# Fitting a nanobody to a halobacterial HIT family protein

How do you grip a surface that is acidic, basic and greasy all at once? The site considered here, on a HIT family protein from Halobacteria, is mostly helical, with charged side chains set among small and aromatic ones. Covering it costs those charges some of their water, and a binder has to offer something in return.

Target: MSDCVFCEIVADAESAHRLYEDDRTLAVLDDAPAATGHALVVPKAHHETLTDMPGDLASAVFWTVQRVAAGIEDALDPDGVSVVQSNGAAAGQEIGHAHVHVVPRHGDDDVTVSWPDDGEVDAETARRLRDAL

Starting nanobody: QVQLVESGGGLVQAGGSLRLSCAASGSISSIFSMGWYRQAPGKQREVVATSFSHLGPVYADSVKGRFTISRDNDKNTVDLQMNNLKPEDTADYYCRARLEEGGRITDKYWGQGTQVTVSS

Structure prediction before any mutation:
């Protein structure tokens, strides 16, 4: 039984401003945007995270992300576009339905996407990751 | 490759009208968007109007109600009807196209520009 806000949006064409839709994906405006034109892209099927999706569905989602980003560029002429997808509470995921933020950026905006950069490279970690892939 | 050629610029008095046209030629598979940008001397380029293949047109706030973009898919042209022109509309006007080729959205293609001067 779904308490998922994105599943409700998928089911109800009037619940959000729809930007793009195909058989498997939906793009809508964020209802609490970080910038004018802040969009969300979701799979229509409920999957909590990126790695929970079948690979072909993940590809379809990012196909829609590319199209939405290009449309934002052509319609709004931003200085840049941030694409952000988070998996798990520690990464900031607040809704358990995979969603990709597509955020128009401007040179003096107050949108923050950053990481600390004071870590060191660990060659053993690199080897372990290569072996897993 | 795609080439874009603009025409229709010129000198016009404030309150007048001009119609710009942009013709696209070359290997044109599918158009994602075509539009008009402008750049006044000493200013940054700005978007004026964009025509999308599957959506209605989008206009900058400064030109809404005065400018109309239209496209002829048979001729691969995009026109900009500019009415009630103001001195602030004085700029070089550039056509831009973006294609969709084999499922890939291409880089932007630009024309060489056409000068519009609106005298007071």
């Amino acid at each position: 039984m779904s308490d998922c806000v994105f599943c409700e949006i998928v089911a109800d064409a009037e619940s959000a401003h729809r930007l793009y839709e195909d058989d498997r994906t939906l793009a809508v405006l964020d209802d609490a945007p970080a910038a004018t034109g802040h969009a969300l892209v979701v799979p229509k099927a409920h999957h909590e995270t990126l790695t929970d999706m079948p690979g072909d569905l993940a590809s379809a989602v990012f196909w829609t992300v590319q199209r939405v980003a290009a449309g934002i560029e052509d319609a709004l002429d931003p200085d840049g576009v941030s694409v952000v997808q988070s998996n798990g509470a520690a990464a900031g995921q607040e809704i358990g339905h995979a969603h990709v933020h597509v955020v128009p950026r401007h040179g003096d905006d107050d949108v923050t996407v950053s990481w600390p950069d004071d870590g060191e490279v660990d060659a053993e970690t690199a080897r372990r990751l290569r072996d897993a892939l | 490759q795609v080439q874009l050629v603009e025409s229709g610029g010129g000198l016009v008095q404030a309150g007048g009208s001009l119609r710009l046209s942009c013709a696209a030629s070359g290997s044109i598979s599918s158009i994602f968007s075509m539009g008009w940008y402008r750049q006044a001397p000493g200013k940054q380029r700005e978007v004026v109007a964009t025509s999308f293949s599957h959506l209605g047109p989008v206009y900058a706030d400064s030109v809404k109600g005065r400018f109309t973009i239209s496209r002829d898919n048979d001729k691969n042209t995009v026109d900009l009807q500019m009415n009630n022109l103001k001195p602030e509309d004085t700029a070089d006007y550039y056509c831009r196209a973006r294609l969709e080729e084999g499922g890939r959205i291409t880089d932007k293609y630009w024309g060489q520009g056409t000068q519009v001067t609106v005298s007071s």

All structures and outcomes here came from a prediction model, and real binding may differ. Residues are numbered sequentially along each chain, without an antibody numbering scheme. Each variant was compared with the parent, the best design up to that point.

## T50->N and V58->M

Following these CDR2 swaps, predicted binding was sharply reduced. T50 had hydrogen-bonded to the backbone of the target's D74, and V58 had rested against its A75. The variant had no reliable pose. Larger side chains may have crowded this spot, but neither swap was tested alone.

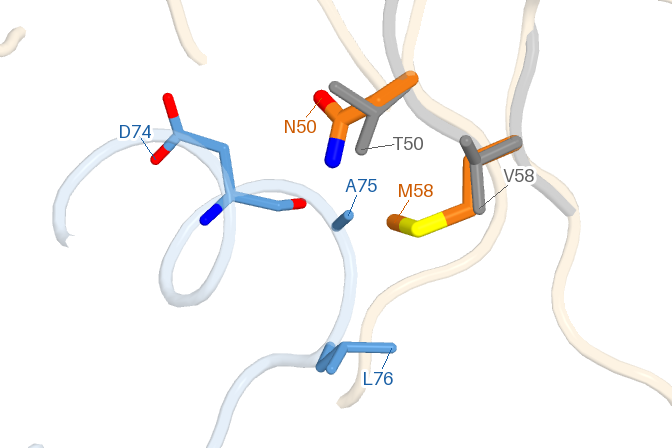
T50->N and V58->M laid onto the parent's pose near D74, A75 and L76, with old side chains gray, new ones orange and target residues blue. In every panel, a dashed line is a polar contact in that particular model; only those that persist from model to model count as bonds in the text.

## R98->N

Against the parent, the computed outcome for R98->N was a heavy loss. This CDR3 arginine had touched the target's A70 and formed salt bridges with E73 and D74. Short, neutral asparagine can make no salt bridge, which probably explains why no convincing complex emerged.

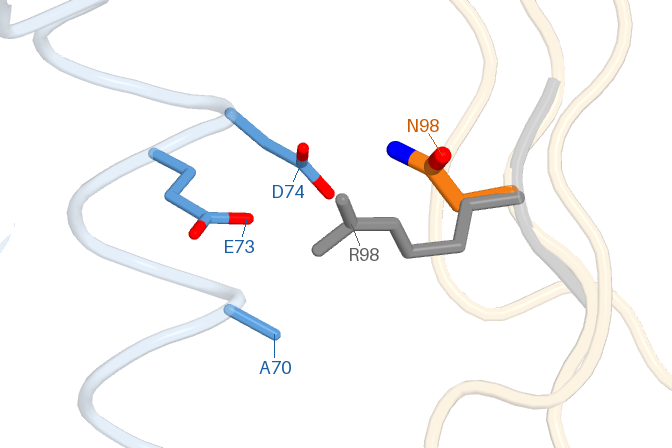
R98->N laid onto the parent's pose near A70, E73 and D74.

## F52->L and R96->Q

This pair left the predicted interaction about where it was. In CDR2, L52 lay against the target's G71 and D74, where phenylalanine had covered D74 and A75. In CDR3, Q96 gave up a salt bridge to D74. New contacts, including the binder's H54 on the target's Y20, may have compensated. The parent stayed.

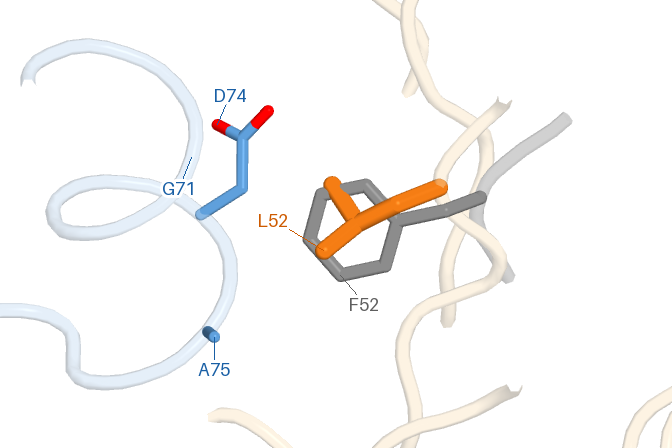
F52->L beside G71, D74 and A75.

## F32->I and I105->M

With these swaps, expected binding fell steeply. F32 in CDR1 had covered the target's R67, A70 and G71, while I105 in CDR3 shared R67 and A70. Both replacements were hydrophobic, yet the variant found no dependable pose, so shape may matter in at least one of these positions.

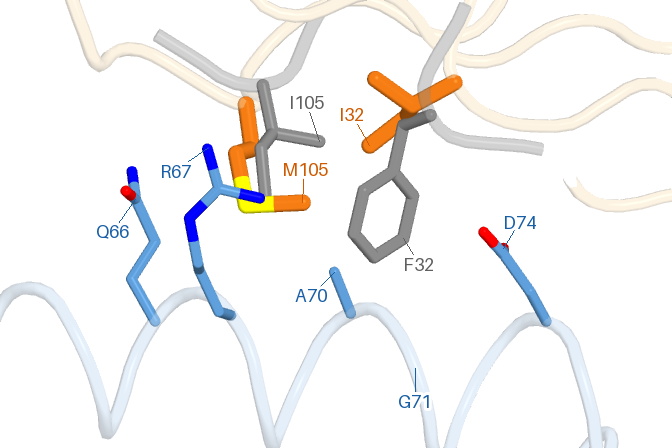
F32->I and I105->M near Q66, R67, A70, G71 and D74.

## S33->H and I105->R

The modelled result was a large loss. S33 in CDR1 had hydrogen-bonded to the target's D74. Histidine added bulk there, while arginine brought positive charge to a position facing the target's R67. Either could explain the absence of a trustworthy pose.

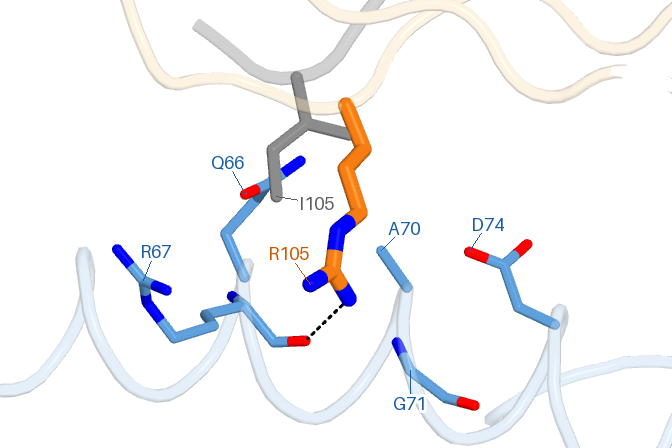
I105->R near Q66, R67, A70, G71 and D74.

## H54->Y

This CDR2 swap strengthened the predicted interaction. Histidine had made no consistent contact, whereas tyrosine lay against the target's R67. Aromatic rings pair well with arginine's flat, charged tip and its hydrocarbon stem, a plausible source of the gain. The binder's I105 also reached the target's Q66. This variant became the parent.

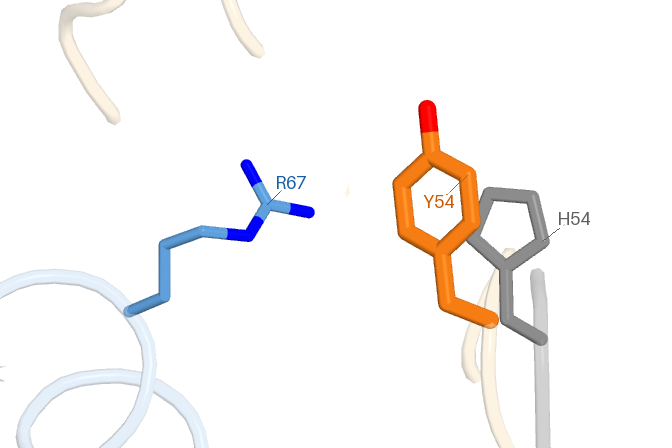
H54->Y beside R67.

## S33->A and L55->F

Following these swaps, predicted binding was essentially unaltered. A33 still touched the target's D74 but could no longer hydrogen-bond to it. In CDR2, L55 had only grazed the target's L19, while F55 settled against Y20, R67 and V68. Better packing and a lost bond may have cancelled out. Neither swap was kept.

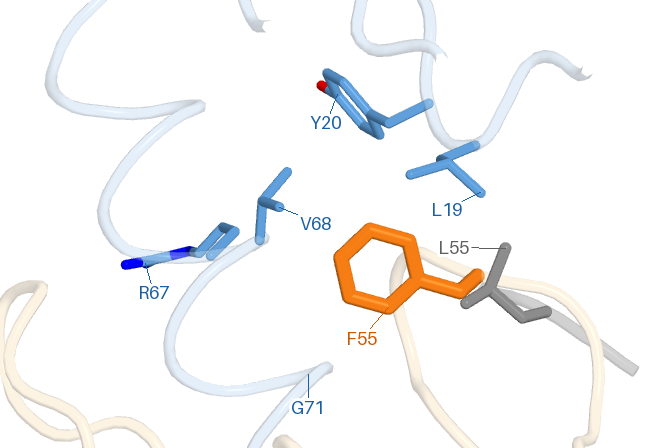
L55->F among L19, Y20, R67, V68 and G71.

## Y54->H and I105->R

Relative to the parent, this was a severe predicted loss. It removed the tyrosine from the target's R67, replaced an isoleucine touching Q66, R67 and A70, and yielded no reliable pose. The variant amounted to the starting design, which did have a pose, plus I105->R. That implicates the arginine, perhaps through repulsion from R67.

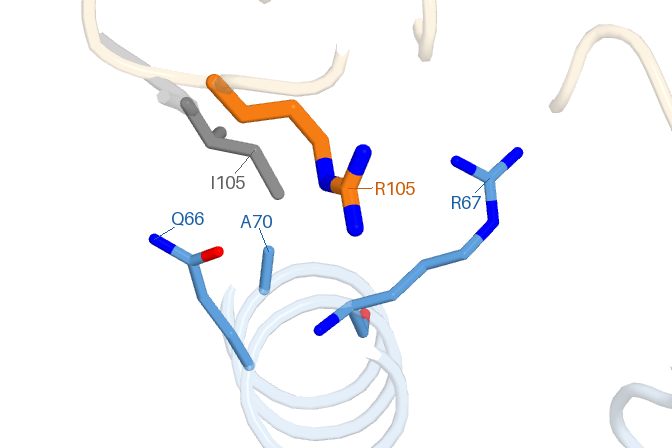
I105->R near Q66, R67 and A70.

## I105->P

Proline made little difference to the computed interaction. It lost the target's Q66 but held on to R67 and A70, suggesting that a compact, uncharged side chain suffices here. The parent kept its isoleucine.

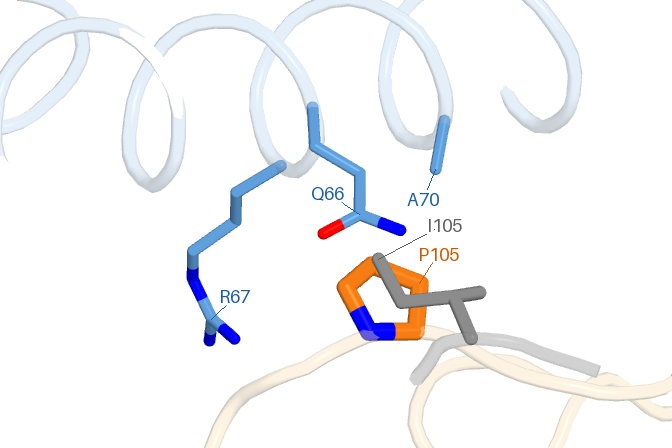
I105->P beside Q66, R67 and A70.

## F52->G and V58->A

With these swaps, predicted binding was enhanced. Glycine gave up the ring's contacts with the target's G71, D74 and A75, and A58 merely brushed A75. The binder's Y54 reached the target's W63, but T50 lost its hydrogen bond. These contacts do not readily explain the gain. Both swaps were carried forward.

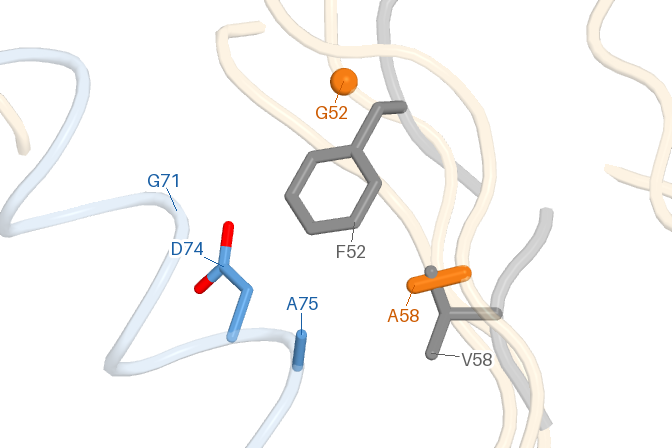
F52->G and V58->A near G71, D74 and A75.

## G52->F and L55->F

The computed outcome was a gain, making this the new parent. The restored F52 covered the target's G71, D74 and A75, and the binder's T50 regained its hydrogen bond. L55 had touched only G71, while F55 also reached Y20, R67 and V68. Both rings plausibly helped by covering nonpolar surface, though their shares cannot be separated.

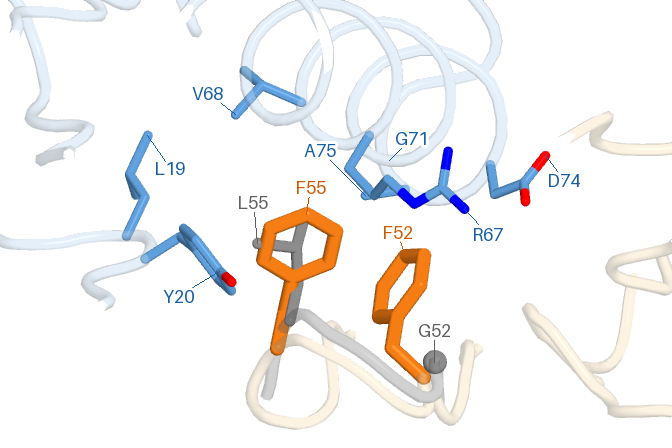
G52->F and L55->F against L19, Y20, R67, V68, G71, D74 and A75.

## Y54->K and A58->S

This pair greatly weakened the predicted interaction. Y54 had nestled against the target's Y20, W63 and R67. Lysine instead put a positive charge near R67, and the neighbouring F55 lost Y20 and R67. S58 gained a hydrogen bond to the backbone of the target's A75, so lysine is the likelier culprit, although it was not tested alone.

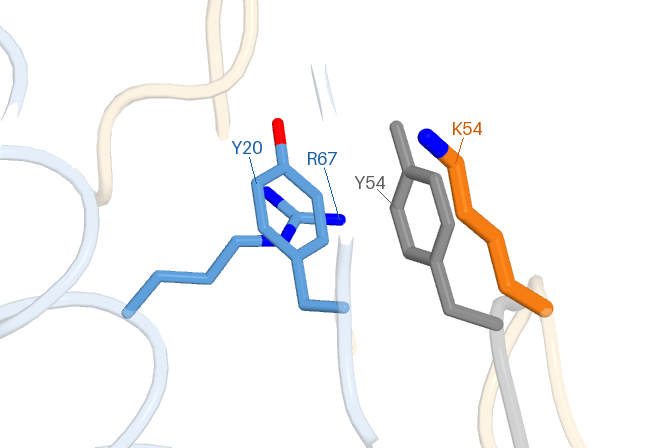
Y54->K near Y20 and R67, with the parent laid onto the variant's pose.

## R98->K

Following R98->K, expected binding dropped drastically. Lysine kept the charge, but no credible pose remained. Arginine's broad, forked tip had bridged the target's E73 and D74 together. With asparagine also faring badly, this position seems to need that geometry as well as the charge.

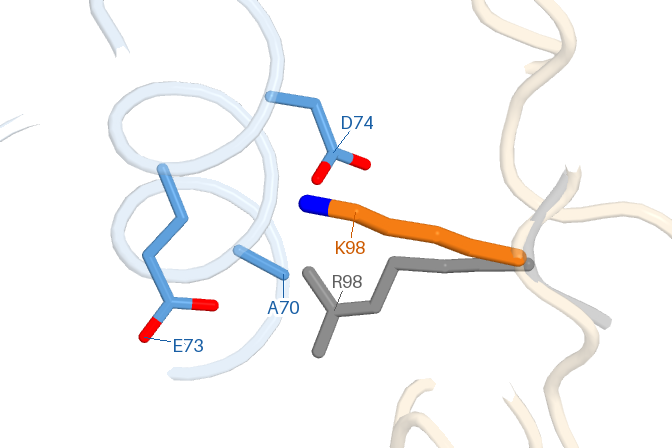
R98->K laid onto the parent's pose near A70, E73 and D74.

## E100->D and K108->N

Against the parent, these CDR3 swaps were a predicted wash. The shorter D100 preserved the salt bridge to the target's R67. N108 dropped lysine's bridge to the target's D77, which therefore looked dispensable. Neither swap was adopted.

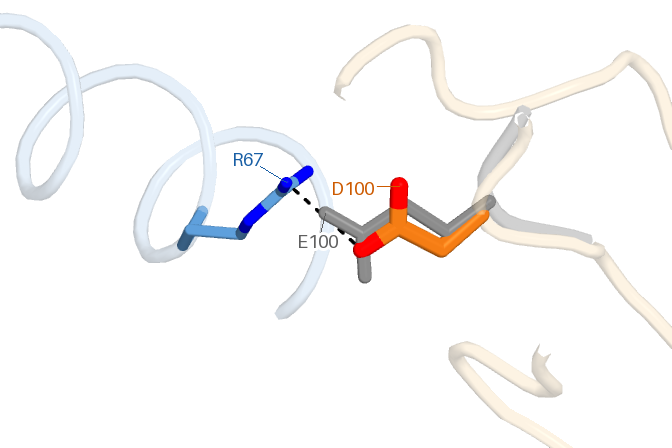
E100->D beside R67.

## F52->V

Valine weakened the modelled interaction considerably. It scarcely reached the target's G71 and D74 and lost A75, while the binder's T50 lost its hydrogen bond. Size alone is a poor explanation, since leucine and glycine had been tolerated in other combinations. Valine's branching next to the backbone may suit this loop badly.

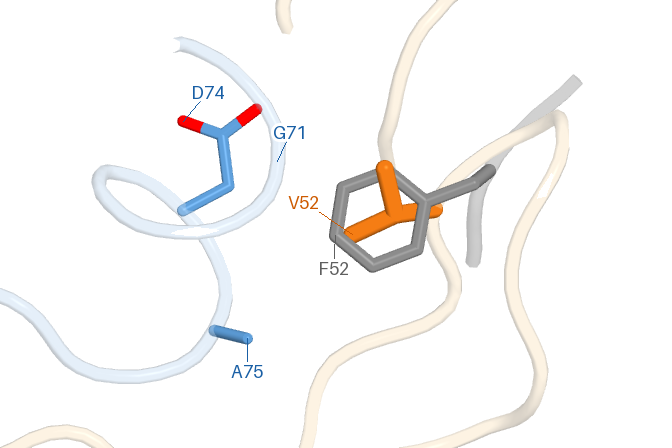
F52->V near G71, D74 and A75.

## R96->K

With R96->K, predicted binding was about unchanged, and the parent stayed. Lysine lost some packing but maintained the salt bridge to the target's D74. Together with the earlier glutamine variant, this suggests that position 96 is much less demanding than 98.

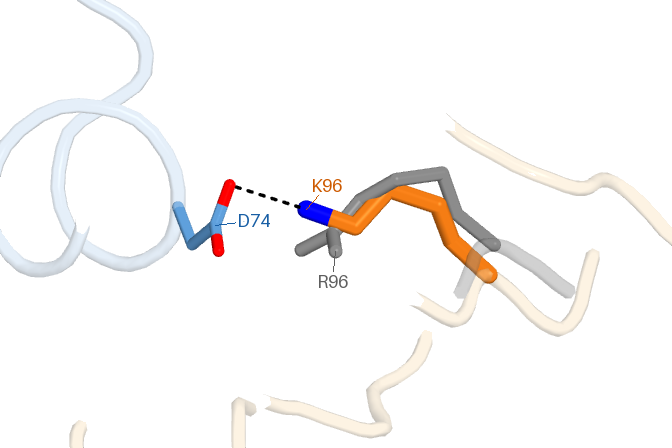
R96->K beside D74.

## D107->G and K108->D

The computed outcome here was a major loss. Neither residue at 107 held a contact, and D108 forfeited the bridge to the target's D77. Asparagine had lost that bridge without evident cost, so charge reversal or a glycine-loosened CDR3 seems the likelier cause. Farther away, the binder's Y54 slipped off the target's Y20 and W63.

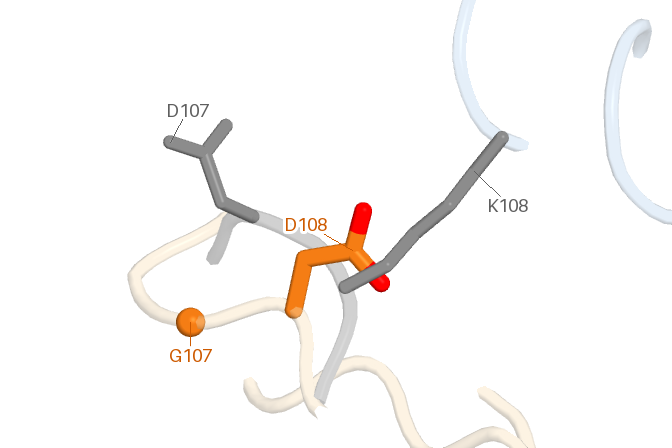
D107->G and K108->D, with the parent laid onto the variant's pose and no target residue close enough to draw.

## F55->Y

One added hydroxyl weakened the predicted interaction. F55 had fitted against the target's Y20, R67, V68 and G71, but tyrosine only skimmed L19, Y20 and R67. The binder's Y54 also lost the target's Y20 and W63. The patch probably lacks room or a partner for a polar tip.

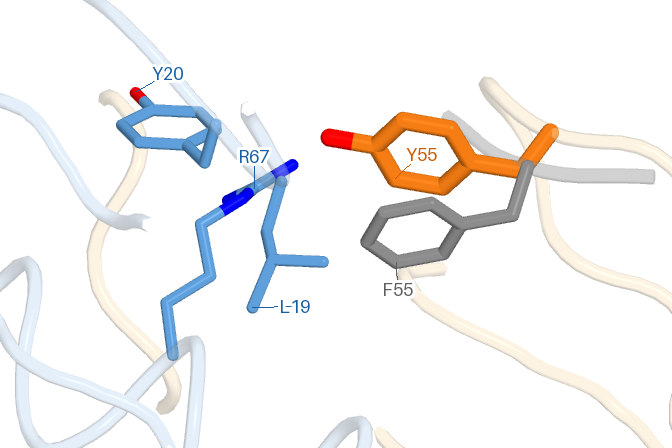
F55->Y near L19, Y20 and R67, with the parent laid onto the variant's pose.

## What this target wants

The best design came from the G52->F and L55->F variant. It had a confidently modelled interface and far better predicted binding than the start, from just three net swaps in CDR2: H54->Y, L55->F and V58->A.

Final nanobody: QVQLVESGGGLVQAGGSLRLSCAASGSISSIFSMGWYRQAPGKQREVVATSFSYFGPAYADSVKGRFTISRDNDKNTVDLQMNNLKPEDTADYYCRARLEEGGRITDKYWGQGTQVTVSS

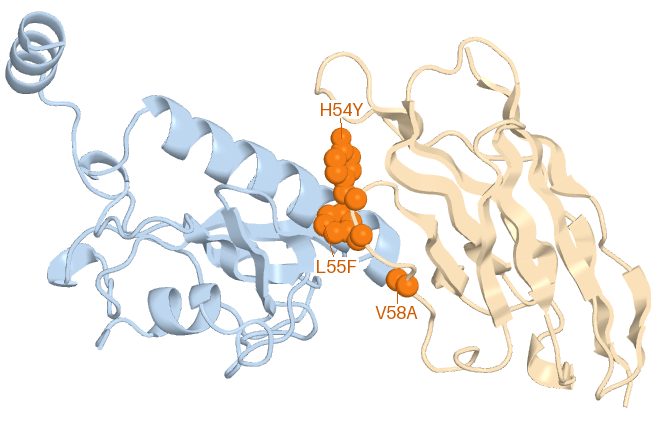
The final complex, with the target pale blue, the binder pale orange and side chains that differ from the start as orange spheres.

At the target's acidic E73 and D74, the predictions favored arginine at binder position 98, supported by a more replaceable positive charge at 96. The small, polar S33 and T50 supplied hydrogen bonds to D74, though neither was changed alone.

Around the target's R67, they favored aromatic cover: tyrosine at 54, reaching Y20 and W63, and phenylalanine at 55, reaching Y20, V68 and G71. Either acid served at 100, as did isoleucine or proline at 105. Along the target's A70 to A75, the best design used phenylalanines at 32 and 52 and a small alanine at 58.

The predictions argued against lysine or asparagine at 98, valine at 52, tyrosine at 55 and arginine at 105. Lysine at 54 and aspartate at 108 also looked risky, although each was seen only alongside another swap.